Scientist: The target is a SMODS and SLOG-associating 2TM effector domain-containing protein from Cyanobacteriota.

Target sequence: MNDNSTVSETQLNTLRSQIASSLEKAQAQKNALKRKNARYITTNIILSALAALLAGMAGTIGNAQNWKVTCLFAAVCSAGVTVTTKLQTAEQLTEASECVGQLKALKVETVTPTYDLGQVSGKYQQILSEFSAIDI

Starting minibinder: QLFYIKTTLETDKFPFEEIVNNPLSLPLAKTYAKALLKAVEQVEENMEEELEDPELSEEEKEIVEEILEVAEEAKKMAKLLQ

The predicted pose of the binder on its target:
Amino acid sequence: MNDNSTVSETQLNTLRSQIASSLEKAQAQKNALKRKNARYITTNIILSALAALLAGMAGTIGNAQNWKVTCLFAAVCSAGVTVTTKLQTAEQLTEASECVGQLKALKVETVTPTYDLGQVSGKYQQILSEFSAIDI
Amino acid sequence: QLFYIKTTLETDKFPFEEIVNNPLSLPLAKTYAKALLKAVEQVEENMEEELEDPELSEEEKEIVEEILEVAEEAKKMAKLLQ
Repeated sequence: MNDNSTVSETQLNTLRSQIASSLEKAQAQKNALKRKNARYITTNIILSALAALLAGMAGTIGNAQNWKVTCLFAAVCSAGVTVTTKLQTAEQLTEASECVGQLKALKVETVTPTYDLGQVSGKYQQILSEFSAIDI
Repeated sequence: QLFYIKTTLETDKFPFEEIVNNPLSLPLAKTYAKALLKAVEQVEENMEEELEDPELSEEEKEIVEEILEVAEEAKKMAKLLQ
């Protein structure tokens, strides 16, 4: 048995395991950000519908009677702006999606017949450095 | 910002009797109240689910809780109109 061949297989299996672990972590974070982003988008749509309902209601109630409806309309609009500006996940989701895409491509490269272990290892290190804000 | 609006809404006098005594406005107000209640309940469900996220920052938690307070005031208004 060739000792160089055995060492190369061990190094490759270690690298594949590290890439798979990082991909699993990145995918989990992407999925969590997707759910969070969907909740924020849905909440904002519903707050917009609430504002429309309150505006219609204010149009049917006289001026002396509608000050609480008008105040609640303002509160709902402010909440919608707050969701849009302060509860943001879109940039984080894009970053996690890019990280997942690069790790998937790298994983495919490890099963390509002409791959270079040193080059794949270097690409993995570049991904870890580029996406250092993601726990992978 | 939401605090000032919330404080204004917490007055215990809504001009409900003037709305109820106007026969042209009451059926429409009741229709809006039902739709409003459904919308508020969905906002509450979404925001309560967000509070279960252990990675929610302190600032995000405060914002979610203030949105829940706005939703509670909207629900009180909807119930008074029904």

All structures and binding effects here are computed predictions, not measurements.

Binder L2 has no lasting target contact, and K13 only grazes target W67 and K68. Is binding impaired by L2→V with K13→L?

Colleague: No, it's predicted to be preserved. Neither new residue keeps a contact, so there is probably little to lose. The starting design remains our template.

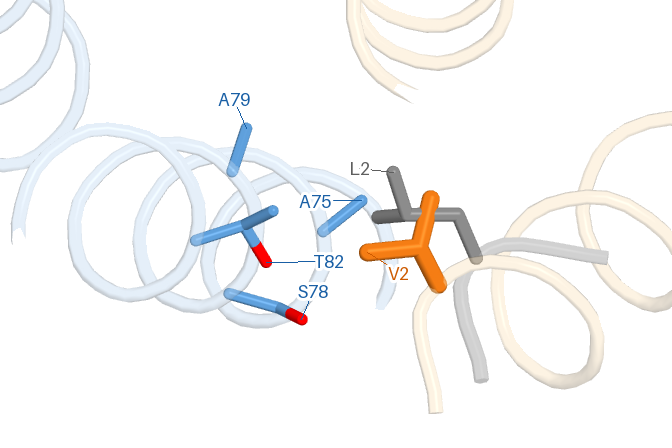
Binder L2→V near target A75, S78, A79 and T82, with the old side chain gray, the new one orange and target residues blue. The close-ups each come from a single predicted structure, whose polar contacts are dashed; only those that persist from model to model count as bonds in the text.

Scientist: Binder N46, in helix 3, hydrogen-bonds to target T43. Might the N46→S variant be expected to bind more poorly?

Colleague: Yes, poorer binding is expected, so N46 stays. The shorter serine still bonds to T43, while binder F14 loses contact with target V69. Asparagine's reach may suit the bond better, but the contacts don't settle it.

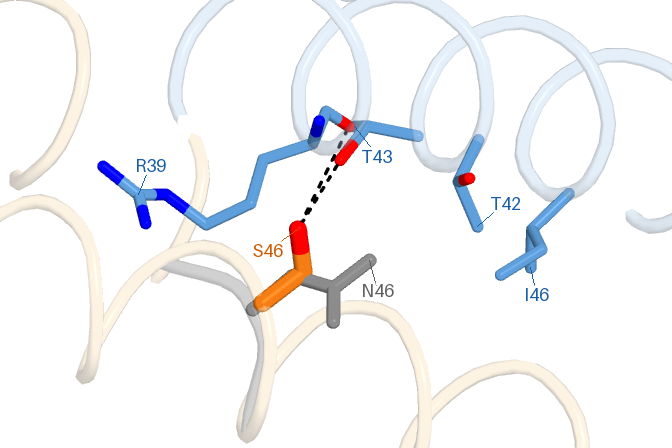
Binder N46→S with target R39, T42, T43 and I46.

Scientist: Binder A29, also in helix 3, has no stable contact. Weaker or stronger: the binder with A29→V?

Colleague: Stronger, by prediction, and this becomes the template. Valine adds hydrophobic bulk and just reaches target T60, though so faint a contact hardly explains the gain.

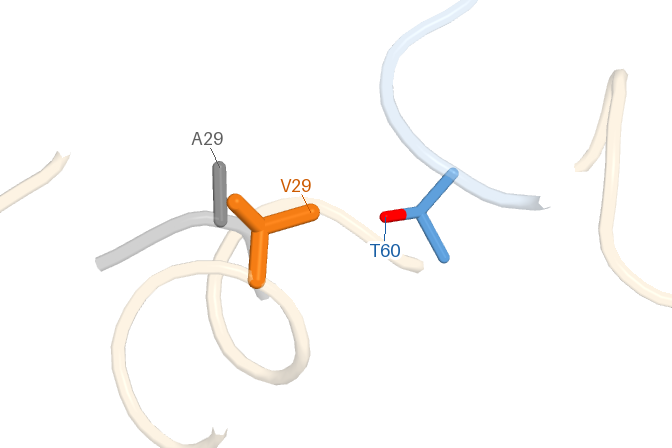
Binder A29→V with target T60.

Scientist: In the same helix, binder L36 rests against target L50 and L54. Is binding impaired by L36→I?

Colleague: Not at all; predicted binding is enhanced, and I36 joins the template. It keeps those contacts and adds target L53 and M57. Isoleucine is the same size but branches nearer the backbone, which may fit this hydrophobic patch better.

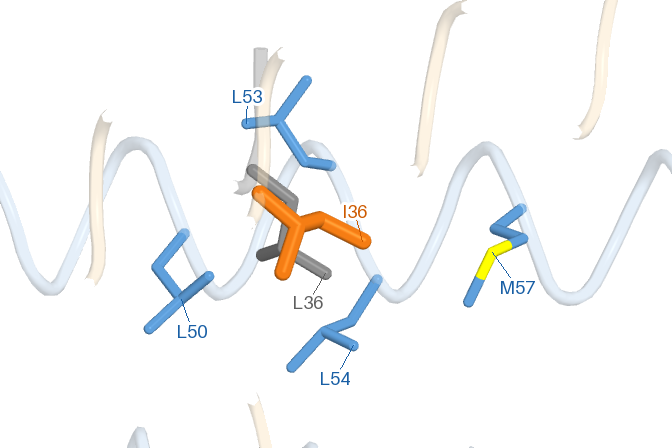
Binder L36→I with target L50, L53, L54 and M57.

Scientist: In this template, binder Q1 has no lasting contact and V29 grazes target T60. Might Q1→T with V29→Y be expected to bind more poorly?

Colleague: No; predicted binding is similar, so neither is kept. T1 brushes target S78, while Y29 lies against target M57, T60 and I61 and hydrogen-bonds to the T60 backbone. Binder V40 loses target L50, perhaps offsetting those additions.

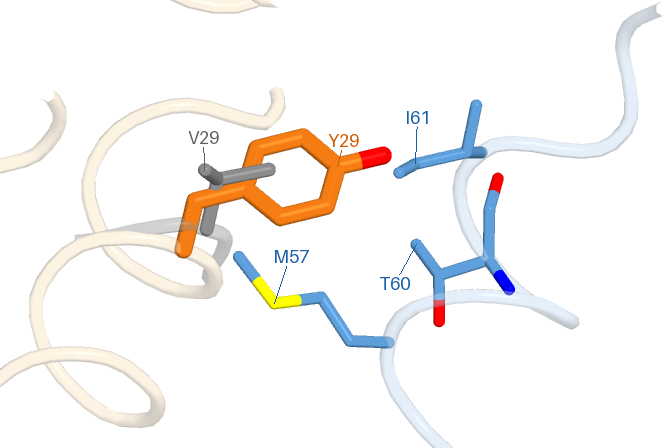
Binder V29→Y with target M57, T60 and I61.

Scientist: Binder F16, in helix 2, contacts target I61 and V69. Binder V70, in helix 4, meets target A75 and V76. Weaker or stronger with F16→M and V70→T?

Colleague: Neither, in the predictions, and the template stands. M16 has no stable contact. T70 keeps valine's partners, probably because threonine has nearly the same shape.

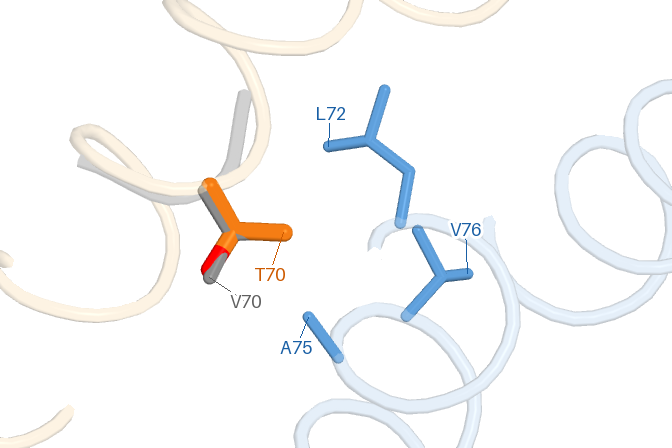
Binder V70→T with target L72, A75 and V76.

Scientist: Binder loop residue D12 grazes target K68, and L28 in helix 3 leans on target T60. Is binding impaired by D12→N with L28→A?

Colleague: No, modelled binding is preserved, and the template is unchanged. N12 settles against target W67, while the small A28 only just reaches T60. The gain and loss may cancel.

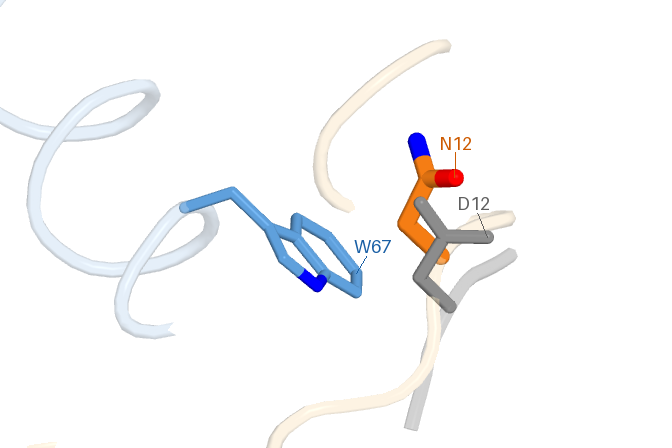
Binder D12→N with target W67, the old binder overlaid on the new pose.

Scientist: Binder L2, in helix 1, now contacts target A75. Might the L2→G variant bind more poorly?

Colleague: No; similar binding is expected, and L2 stays. Glycine has no side chain and loses the contact, which suggests that it contributes little.

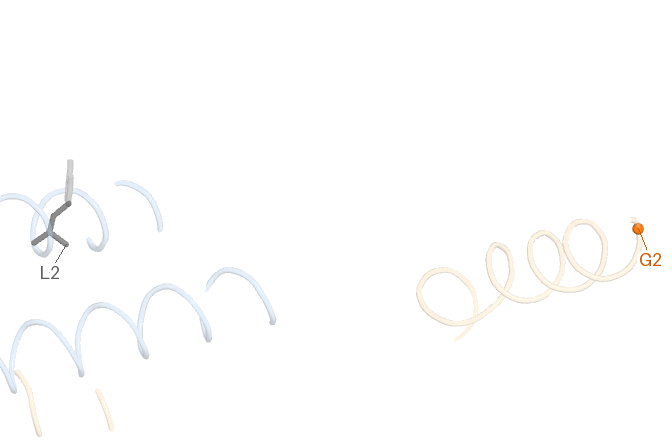
Binder L2→G, the old binder overlaid on the new pose, with no target residue near enough to draw.

Scientist: Binder Y32, in helix 3, lies across target L53, G56 and M57. Weaker or stronger: the binder with Y32→P?

Colleague: Weaker, by prediction, so Y32 stays. Proline holds no target contact. Binder A35 also loses target L53, and binder A39 and V40 lose target L50. Proline removes the aromatic ring and cannot donate a backbone hydrogen bond, so it probably disturbs the helix as well.

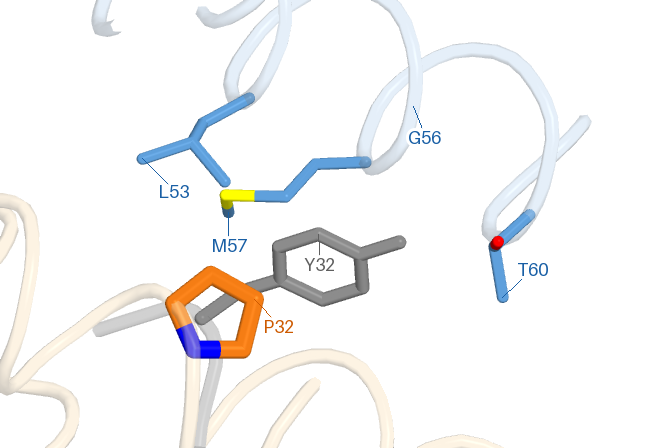
Binder Y32→P with target L53, G56, M57 and T60.

Scientist: Further along that helix, binder E49 lies against target R39 and forms a salt bridge with it. Is binding impaired by E49→M?

Colleague: No, it's predicted to hold, and E49 stays. Methionine keeps the packing without the charge. The bridge may be dispensable because binder E50 also pairs with R39.

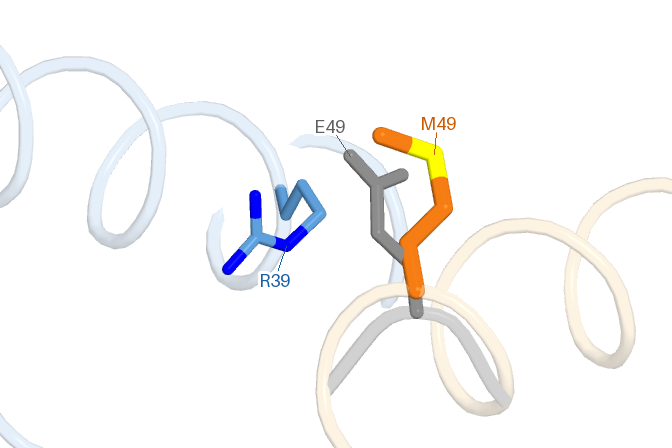
Binder E49→M with target R39.

Scientist: Binder E59, in helix 4, only brushes target K86 in this template. Might E59→Q make binding poorer?

Colleague: No; binding is expected to be similar, so the template stands. Neutral glutamine touches K86 just as lightly, suggesting that the charge matters little here.

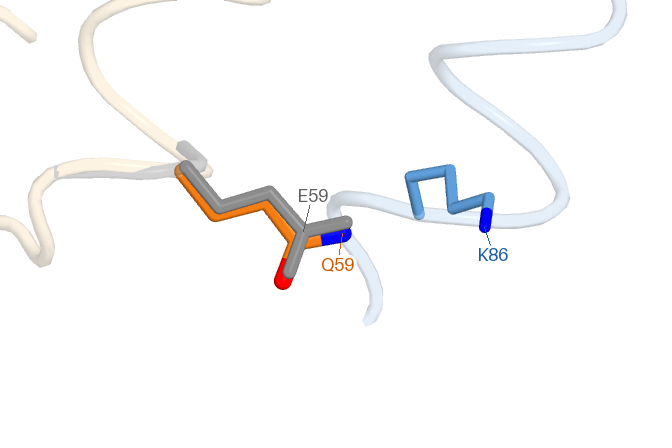
Binder E59→Q with target K86.

Scientist: Binder A74, in the same helix, just reaches target L72. Weaker or stronger with A74→I?

Colleague: Neither, as modelled, and A74 stays. Isoleucine sits more fully against L72, so there seems to be room for bulk but little reward for it.

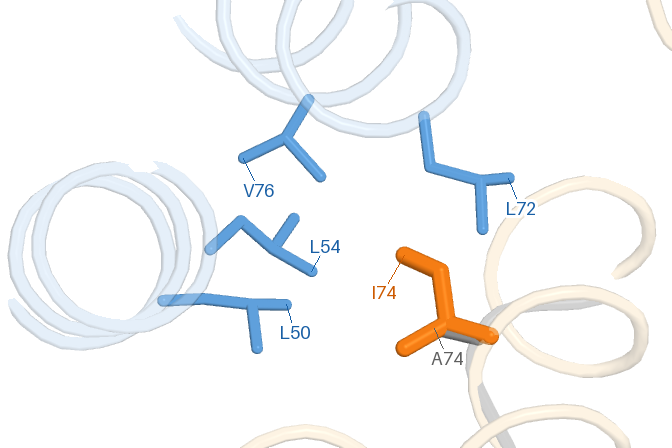
Binder A74→I with target L50, L54, L72 and V76.

Scientist: Binder loop residue L26 has no lasting contact, while Q42 in helix 3 rests on target I46. Is binding impaired by L26→S with Q42→G?

Colleague: Not at all; it's predicted to improve, and both enter the template. S26 grazes target T60, G42 keeps only a light touch on I46, and binder P15 gains contact with target W67. Smaller side chains might let the binder settle differently, but neither substitution can be credited alone.

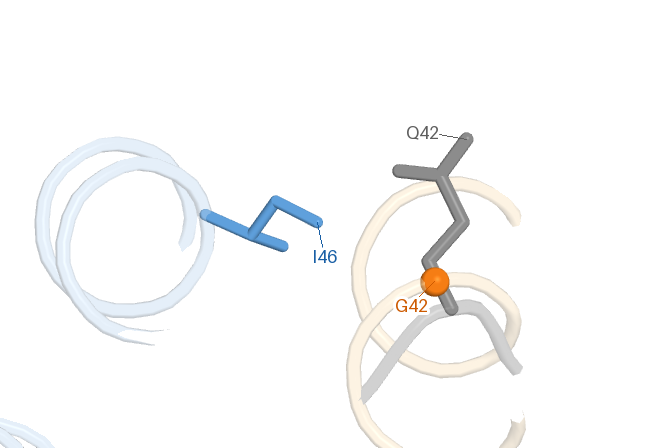
Binder Q42→G with target I46.

Scientist: Binder E18, in helix 2, hydrogen-bonds to target Q65. Might the E18→K variant be expected to bind more poorly?

Colleague: No; computed binding is similar, and E18 stays. Lysine holds no contact and binder P15 loses target W67, while binder D12 gains target K68. The hydrogen bond appears dispensable.

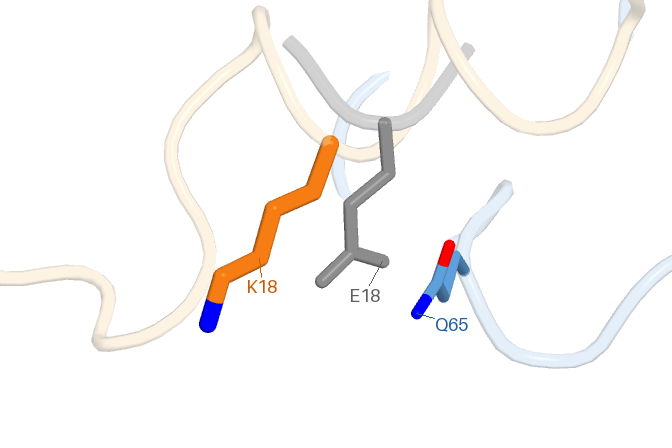
Binder E18→K with target Q65.

Scientist: Binder V29 now sits against target M57 and T60. Weaker or stronger with the reversion V29→A?

Colleague: Neither, by prediction, so V29 stays. Alanine grazes the same residues, binder F14 gains target Q65, and binder P15 loses target W67. Valine's earlier advantage seems to depend on the surrounding sequence.

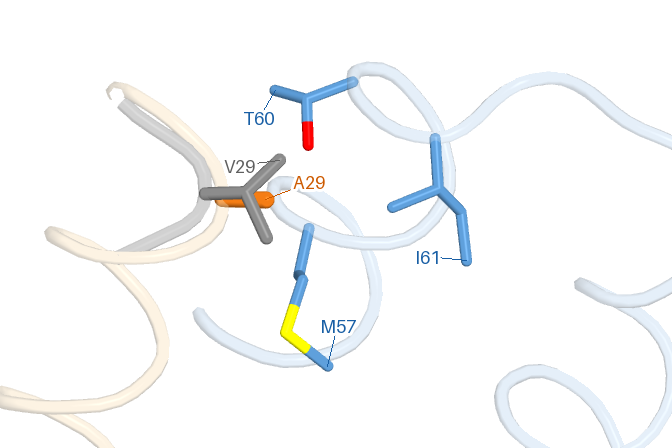
Binder V29→A with target M57, T60 and I61.

Scientist: Binder L2 now lightly touches target A75, S78 and A79. Is binding impaired by L2→F?

Colleague: No, predicted binding is preserved, and L2 stays. The ring lies against target S78, A79 and T82, while binder P15 loses target W67. With valine, glycine and phenylalanine all tolerated, position 2 looks peripheral.

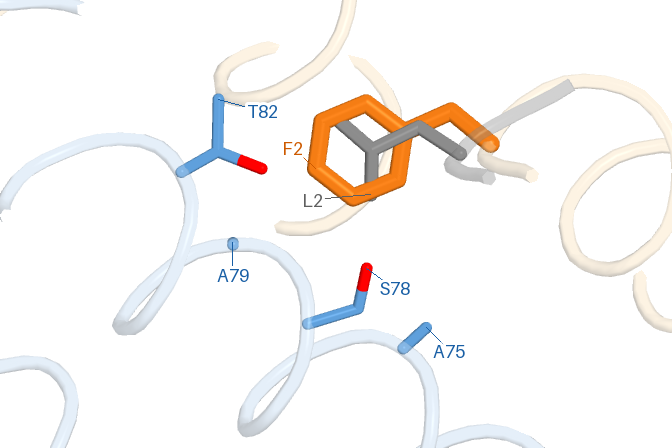
Binder L2→F with target A75, S78, A79 and T82.

Scientist: Binder L81, in helix 4, contacts target M57. Might the L81→F variant bind more poorly?

Colleague: No; similar binding is expected, so L81 stays. Phenylalanine keeps M57 and adds target I61, but binder P15, I36 and M77 lose target W67, M57 and L54, respectively. The larger ring may gain its contact at the expense of others.

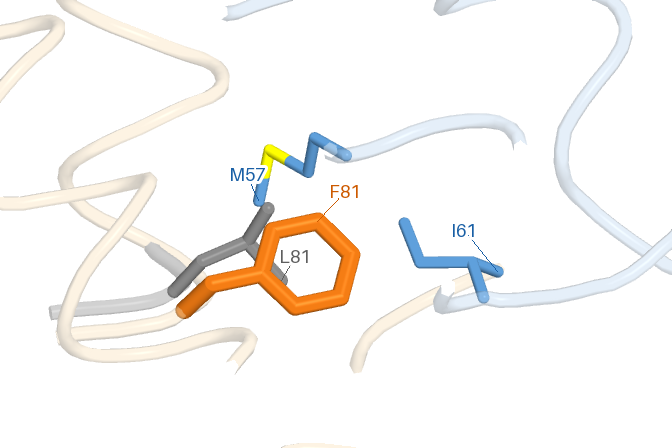
Binder L81→F with target M57 and I61.

Scientist: Binder I36 meets target L50, L53 and M57, and binder M77, in helix 4, meets target L54, M57 and L72. Weaker or stronger with I36→R and M77→E?

Colleague: Far weaker, by prediction, and neither is kept. No reliable pose emerges, so new contacts can't be described. Burying charges against this hydrophobic patch is probably costly, though the two effects can't be separated.

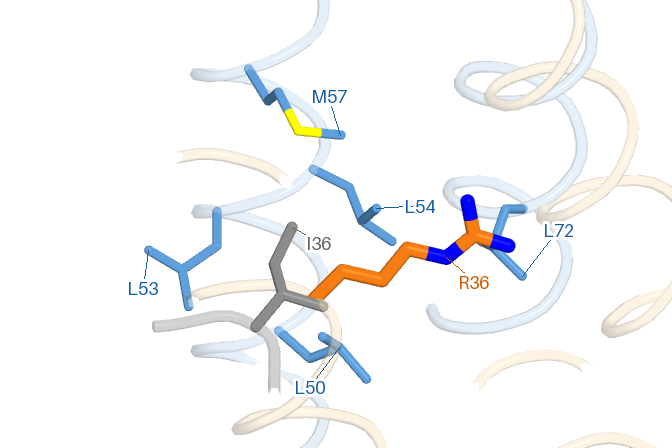
Binder I36→R with target L50, L53, L54, M57 and L72, the variant overlaid on the template's pose.

Scientist: Binder loop residue P15 rests on target W67, and neighbouring F16 on target K68 and V69. Is binding impaired by P15→V with F16→L?

Colleague: Yes, it's predicted to be severely impaired, so the template stands. The binder shifts, placing V15 against target L54 and C71, and L16 against L54 too. Binder L2, Y4 and I5 pick up target Y40, V81 and T43, respectively, while binder I5, V29 and M47 lose target A75, T60 and T43. Proline's rigidity may position this loop. F16→M is tolerated in another pairing, which hints at P15, but no variant isolates it.

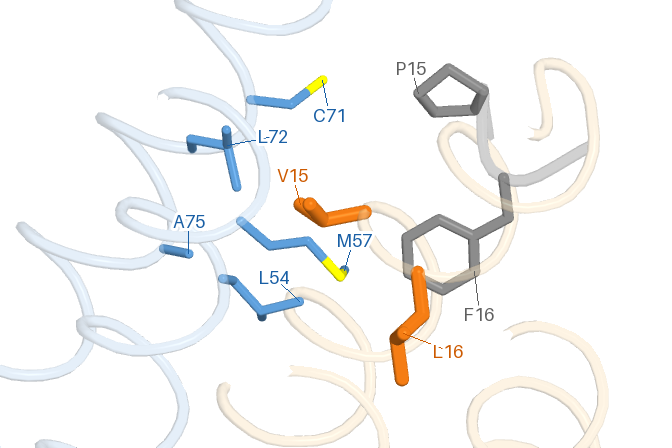
Binder P15→V and F16→L with target L54, M57, C71, L72 and A75, the old binder overlaid on the new pose.

Scientist: Which design ranks best overall?

Colleague: The template carrying L26→S, A29→V, L36→I and Q42→G. It is predicted to bind far better than the starting design, and its interface is modelled with confidence.

Final sequence: QLFYIKTTLETDKFPFEEIVNNPLSSPLVKTYAKAILKAVEGVEENMEEELEDPELSEEEKEIVEEILEVAEEAKKMAKLLQ

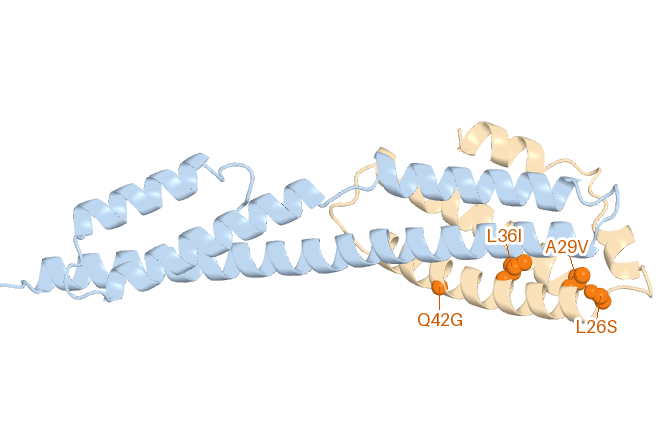
The final complex, with the target pale blue, the binder pale orange and side chains that differ from the start as orange spheres.

Scientist: What does this target want from a binder?

Colleague: The predictions favor a well-fitted hydrophobic face over target L50, L53, L54 and M57. The binder supplies it with aromatic Y32, isoleucine in preference to leucine at 36, and nonpolar M77. Its P15 and F16 lie against target W67, K68 and V69, and are safest kept together.

At the polar end, the predictions favor asparagine over serine at binder position 46, facing target T43. Acidic binder residues E50, D53 and E60 pair with target K36, although no variant tests them, while the charges at binder positions 49 and 59 seem optional. Small S26 and G42 are favored as a pair, and the benefit of V29 depends on context.

The things to avoid are proline at binder position 32, charges at 36 and 77 together, and the P15→V, F16→L pairing. Extra bulk at 2, 74 or 81 makes new or closer contacts without improving predicted binding.